# A nanobody against a DUF722 domain-containing protein

The target is a DUF722 domain-containing protein.

Target sequence: MYELSNRDLDGIDIELGRYRTIANKIYLRRQELIHNKKHGNETYIRSQGKKVSSPTEDTIIRIEEDLTLRYLEGFKLIVDTLMENLIDTDLVIFKMRFLEAGVTWEDVAEKLSKSTRYINSRRKVIAKRFIELKGY

Starting nanobody, numbered sequentially along the chain: QVQLQESGGGLVQPGGSLRLSCAASGFTIYLSQMSWVRQAPGEGREWVSSIISGAGDTYYADSVKGRFTIARDNVKNTLYLLMDSLKSDDTAVYYCAKKSLDSETLDIRDYWGQGTQVTVSS

All structures here are computed, so every effect on binding is a prediction rather than a measurement.

## The binder's three CDR loops

What does Ser100Arg + Leu106Ile + Asp107Ser do in CDR3, given a starting binder with no reliable placement on the target and thus no contacts to assign? The variant ranks worse than the start, which remains the baseline. It has no settled position either, so contacts cannot explain the drop.

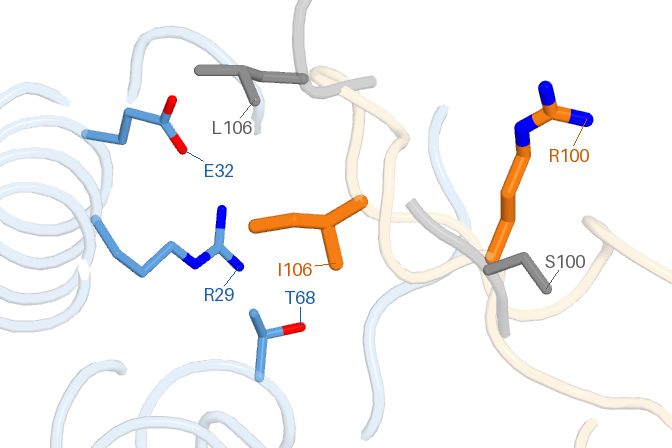
Leu106Ile and Ser100Arg are shown with target Arg29, Glu32 and Thr68, the old binder laid onto the new pose, with old side chains gray, new ones orange and target residues blue. These views use one predicted model apiece and draw its polar contacts as dashes; some don't hold up in repeat predictions, and the text doesn't count them.

How does Leu31Arg + Ser53Thr fare, changing CDR1 and CDR2 residues that likewise have no defined partners? It is predicted to impair binding. With an added charge and a branched side chain, the binder's placement is still uncertain.

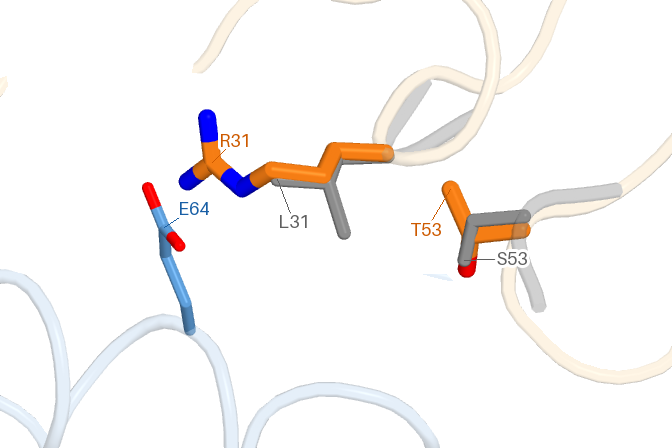
Leu31Arg and Ser53Thr appear with target Glu64, the old binder laid onto the new pose.

What about Lys98Arg + Leu106Tyr, at CDR3 positions with no assignable contacts? This trial also ranks worse. It keeps a positive charge and adds an aromatic ring, but yields no dependable interface to interpret.

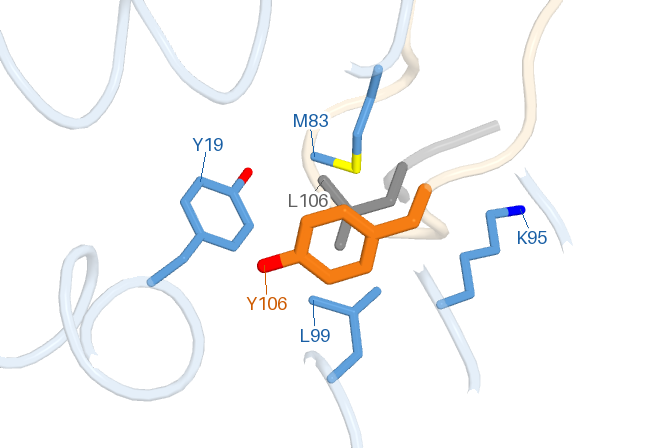
Leu106Tyr is shown with target Tyr19, Met83, Lys95 and Leu99.

And if Tyr30Arg + Lys98Arg + Lys99His alters CDR1 and CDR3 of the same unplaced baseline? Predicted binding is impaired. The pose stays unresolved, leaving the cause open.

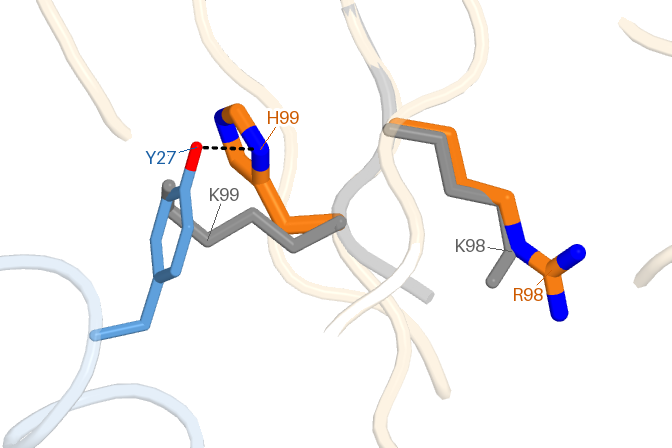
Lys99His and Lys98Arg appear with target Tyr27, the old binder laid onto the new pose.

What follows from Ile52Met + Gly54Ile + Lys99Arg, at CDR2 and CDR3 positions that also lack known partners? This variant ranks far better and becomes the baseline. The binder now has a defined site. In CDR2, Met52 rests against target Ile87 and Arg129, and Ile54 against the helical target residues Glu132 and Leu133. In CDR3, Arg99 lies along target Glu84 and forms a salt bridge with Asp88.

Isoleucine offers nonpolar surface that glycine lacks, and arginine's broad guanidinium group pairs well with a carboxylate. Together the replacements may anchor both loops, although this trial cannot divide the credit.

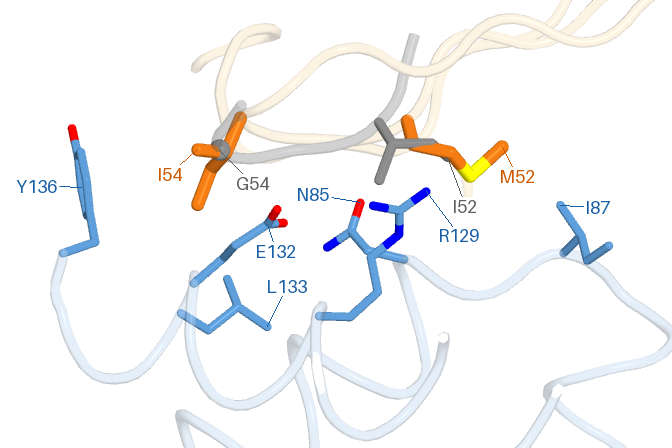
Ile52Met and Gly54Ile are shown with target Asn85, Ile87, Arg129, Glu132, Leu133 and Tyr136.

## Around target Met83, Asn85 and Arg129

Binder Gln33 hydrogen-bonds to the backbone of target Glu84 and Leu86, and both touches Asn85 and shares a backbone hydrogen bond with it. Binder Leu101 lies against target Met83 and Glu84, with a backbone hydrogen bond to the latter. What does Gln33Arg + Leu101Phe do here?

It ranks far worse, and the binder loses its defined position. Arginine may be unable to reproduce the bonds of glutamine's neutral amide, or the rigid phenyl ring may not fit where leucine does.

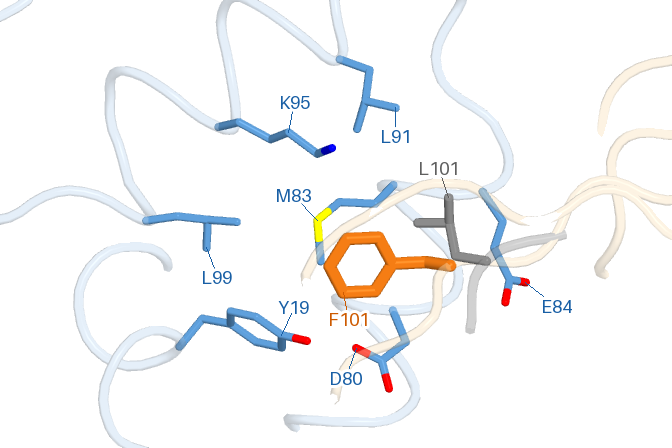
Leu101Phe is shown with target residues including Met83, Glu84 and Leu91.

Binder Asp57 forms a salt bridge with target Arg129, while Leu106 nestles among target Tyr19, Met83 and Leu99 and makes a backbone hydrogen bond to Lys95. How does Asp57Glu + Leu106Gly compare? It is predicted to impair binding greatly, and no reliable pose remains. Glycine removes the side chain covering a hydrophobic patch and may loosen CDR3, while the longer glutamate could shift CDR2.

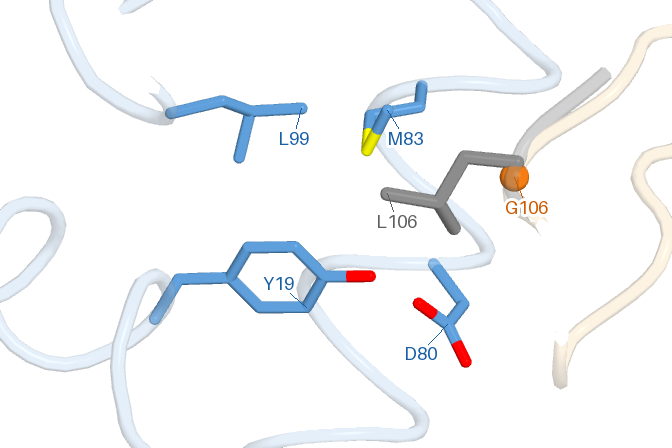
Leu106Gly is shown with target Tyr19, Asp80, Met83 and Leu99.

What of Leu31Ile + Asp57Trp, which changes that same partner of target Arg129, along with a leucine that touches target Tyr136 and makes a backbone hydrogen bond to Asn85? The pair ranks far worse, with no trustworthy placement. Tryptophan cannot form the salt bridge, a plausible cost, but isoleucine's branching near the backbone could also disturb CDR1.

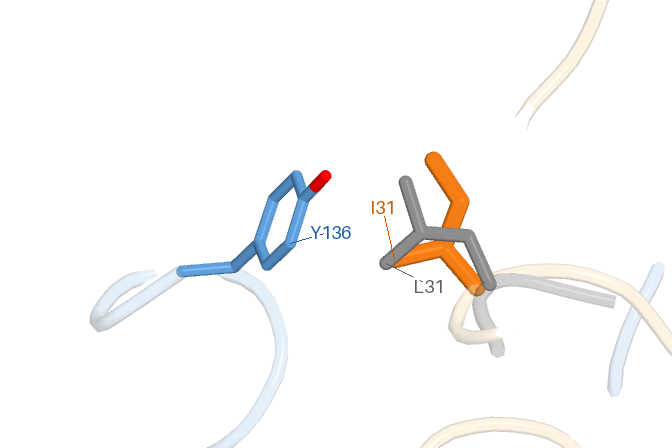
Leu31Ile is shown with target Tyr136.

Where does Met52Ile + Asp57Glu + Leu106Gly land, joining the earlier pair to a replacement of the methionine that meets target Ile87 and Arg129? It ranks worse, so the baseline stands.

This time a pose survives. Binder Ile52 touches target Arg129, Glu57 keeps the salt bridge, and Gly106 keeps the backbone bond to Lys95 but loses leucine's hydrophobic contacts, which is the likely cost. Elsewhere, binder Ser53 gains a backbone hydrogen bond to target Asn85, and Leu101 reaches target Asp80. Since only Met52Ile separates this variant from the earlier pair, isoleucine appears to soften the damage.

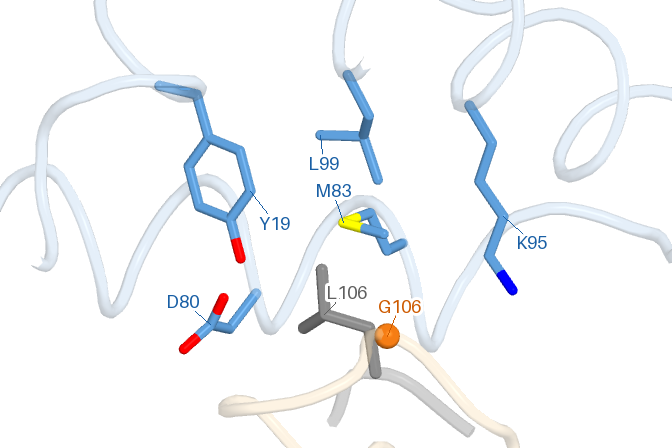
Leu106Gly appears with target Tyr19, Asp80, Met83, Lys95 and Leu99.

## CDR2 and CDR3 beside target Glu84 and Asn85

In the baseline, binder Ser53 leans on target Asn85, and Asp107 has no lasting target contact. What comes of Ser53Gly + Asp107Glu? It is predicted to improve binding greatly, and both replacements enter the baseline.

Gly53 makes a backbone hydrogen bond to target Asn85, while binder Gln33 loses its packing against that residue. Glu107 still has no steady partner. Glycine's small size and flexibility may let CDR2 settle more comfortably. However, serine makes the same kind of bond in the previous trial, and an indirect contribution from Glu107 cannot be excluded.

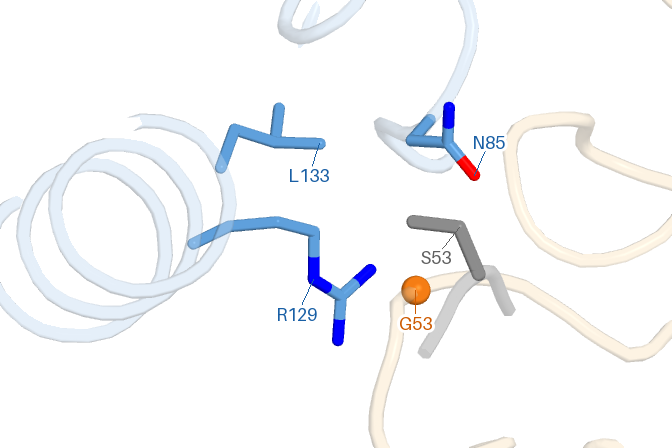
Ser53Gly is shown with target Asn85, Arg129 and Leu133.

With Gly53 bonded to target Asn85, binder Ile54 now lies against target Leu133 and Tyr136, and Tyr59 against target Ile87. How does Gly53Tyr + Ile54Phe + Tyr59Ile fare? It ranks far worse, and the binder can no longer be placed with confidence. Adjacent aromatic rings may overcrowd CDR2, and losing the ring at position 59 may add to the cost.

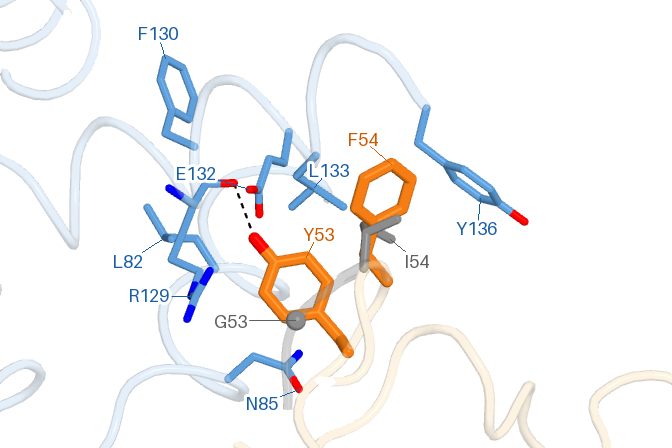
Gly53Tyr and Ile54Phe are shown with target residues including Asn85, Arg129, Leu133 and Tyr136.

What happens with Gly53His + Arg99Val + Ser100Lys, which replaces that glycine, the arginine spanning target Glu84 and Asp88, and a serine that only grazes Glu84? Predicted binding is severely impaired, and the pose becomes uncertain. Valine cannot keep the salt bridge to Asp88, and histidine again puts bulk at position 53. Either could explain the result, and lysine's share is unknown.

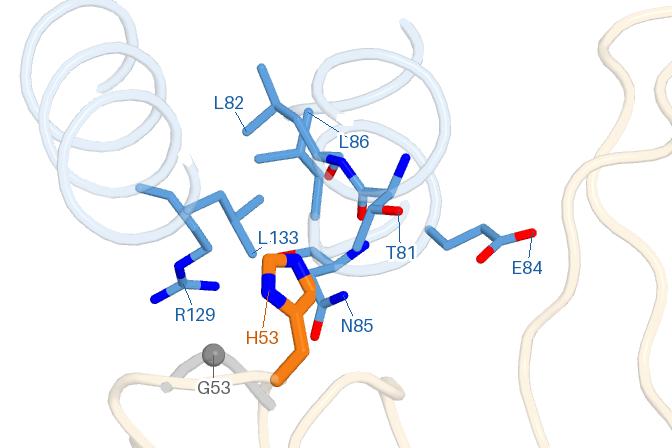
Gly53His appears with target residues including Glu84, Asn85 and Leu86, the variant laid onto the earlier design's pose.

Binder Lys98 and Ser100 just brush target Glu84, whereas Leu101 contacts Met83 and Glu84 and has its backbone bond to the latter. What does Lys98Val + Ser100Leu + Leu101Arg bring? This trial ranks far worse and leaves no clear interface. It puts nonpolar groups beside a carboxylate and a charge beside methionine, so a chemical mismatch is a reasonable inference.

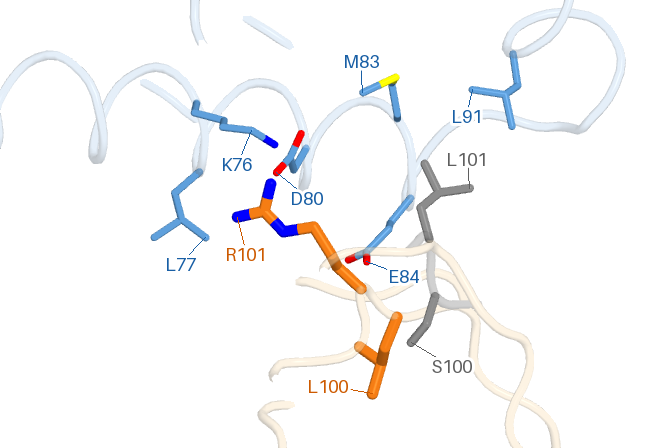
Leu101Arg and Ser100Leu appear with target residues including Asp80, Met83, Glu84 and Leu91, the variant laid onto the earlier design's pose.

## Around target Ile87, Asp88 and Tyr136

Binder Tyr30 has no consistent partner, and Met52 lies against target Leu86, Ile87 and Arg129. What is the effect of Tyr30Arg + Met52Ile? The variant ranks better and becomes the baseline.

Arg30 only skims target Tyr136, while Ile52 sits against target Asn85 and Arg129. Binder Tyr59 gains a hydrogen bond to Arg129, and target Glu84 gains a salt bridge from Lys98 and a hydrogen bond from Ser100. In exchange, binder Gln33 loses its backbone bond to Asn85, and Ile108 its contact with target Leu91. The more compact isoleucine may let the loops reseat, consistent with its earlier softening effect, though Arg30 may contribute too.

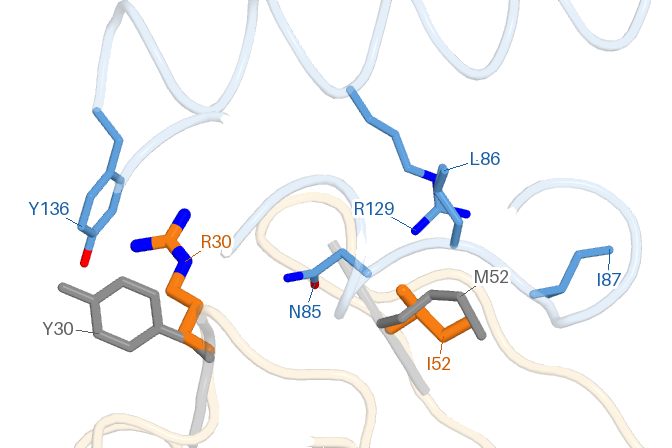
Met52Ile and Tyr30Arg are shown with target Asn85, Leu86, Ile87, Arg129 and Tyr136.

Binder Ala55 lightly touches target Glu132, and Arg99 still lies along target Glu84 and pairs with Asp88. How does Ala55Glu + Arg99Glu turn out? It ranks far worse, with no settled pose, and is not kept. Both new carboxylates would face acidic target residues, so repulsion and the lost salt bridge are likely causes.

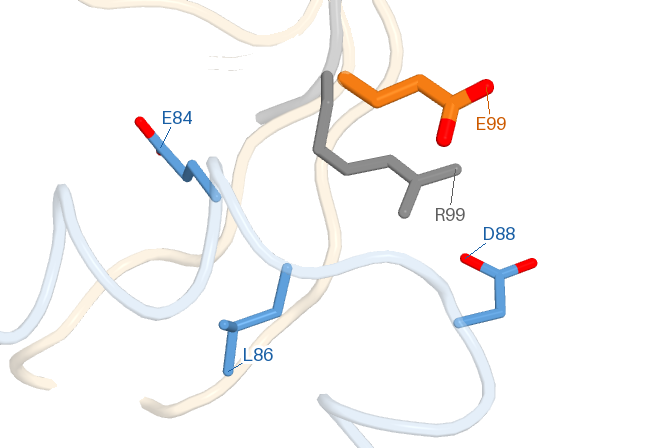
Arg99Glu appears with target Glu84, Leu86 and Asp88, the variant laid onto the earlier design's pose.

## The whole interface

The best design overall is the baseline reached with Tyr30Arg + Met52Ile. It ranks far better than the start and has a confidently predicted interface. Relative to the start it carries Tyr30Arg + Ser53Gly + Gly54Ile + Lys99Arg + Asp107Glu, with position 52 back at isoleucine.

Its sequence: QVQLQESGGGLVQPGGSLRLSCAASGFTIRLSQMSWVRQAPGEGREWVSSIIGIAGDTYYADSVKGRFTIARDNVKNTLYLLMDSLKSDDTAVYYCAKRSLDSETLEIRDYWGQGTQVTVSS

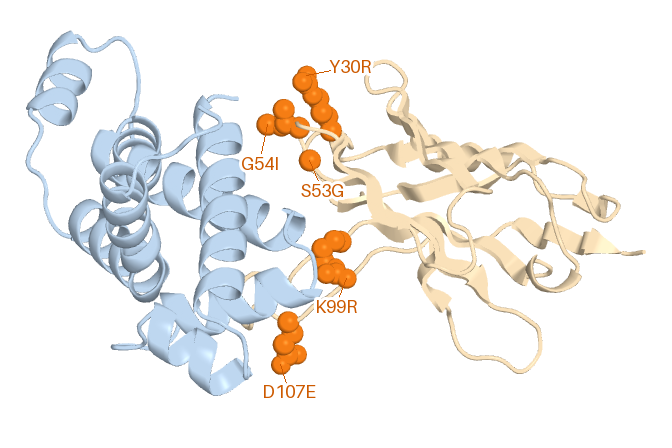
The final complex shows the target in pale blue and the binder in pale orange, with side chains that differ from the start as orange spheres.

What, then, does this target want? The predictions favor polar partners for its stretch from Glu84 to Asp88. Binder Lys98 and Arg99 supply positive charges, Ser100 and Gln33 supply hydrogen bonds, and Leu31 and Gly53 make backbone bonds to target Asn85. Target Arg129 is met by acidic Asp57, with Tyr59 and Ile52 alongside.

Around this center, the predictions favor aliphatic side chains: binder Ile54 against target Leu133 and Tyr136, Leu31 against Tyr136, Leu101 against Met83 and Leu91, and Leu106 against Met83 and Leu99.

Because the replacements come in groups, advice on single positions remains an inference. The predictions argue against rings at binder position 53, a nonpolar or acidic residue at 99, tryptophan at 57, arginine at 33, a larger or charged residue at 101, and removing the side chain at 106.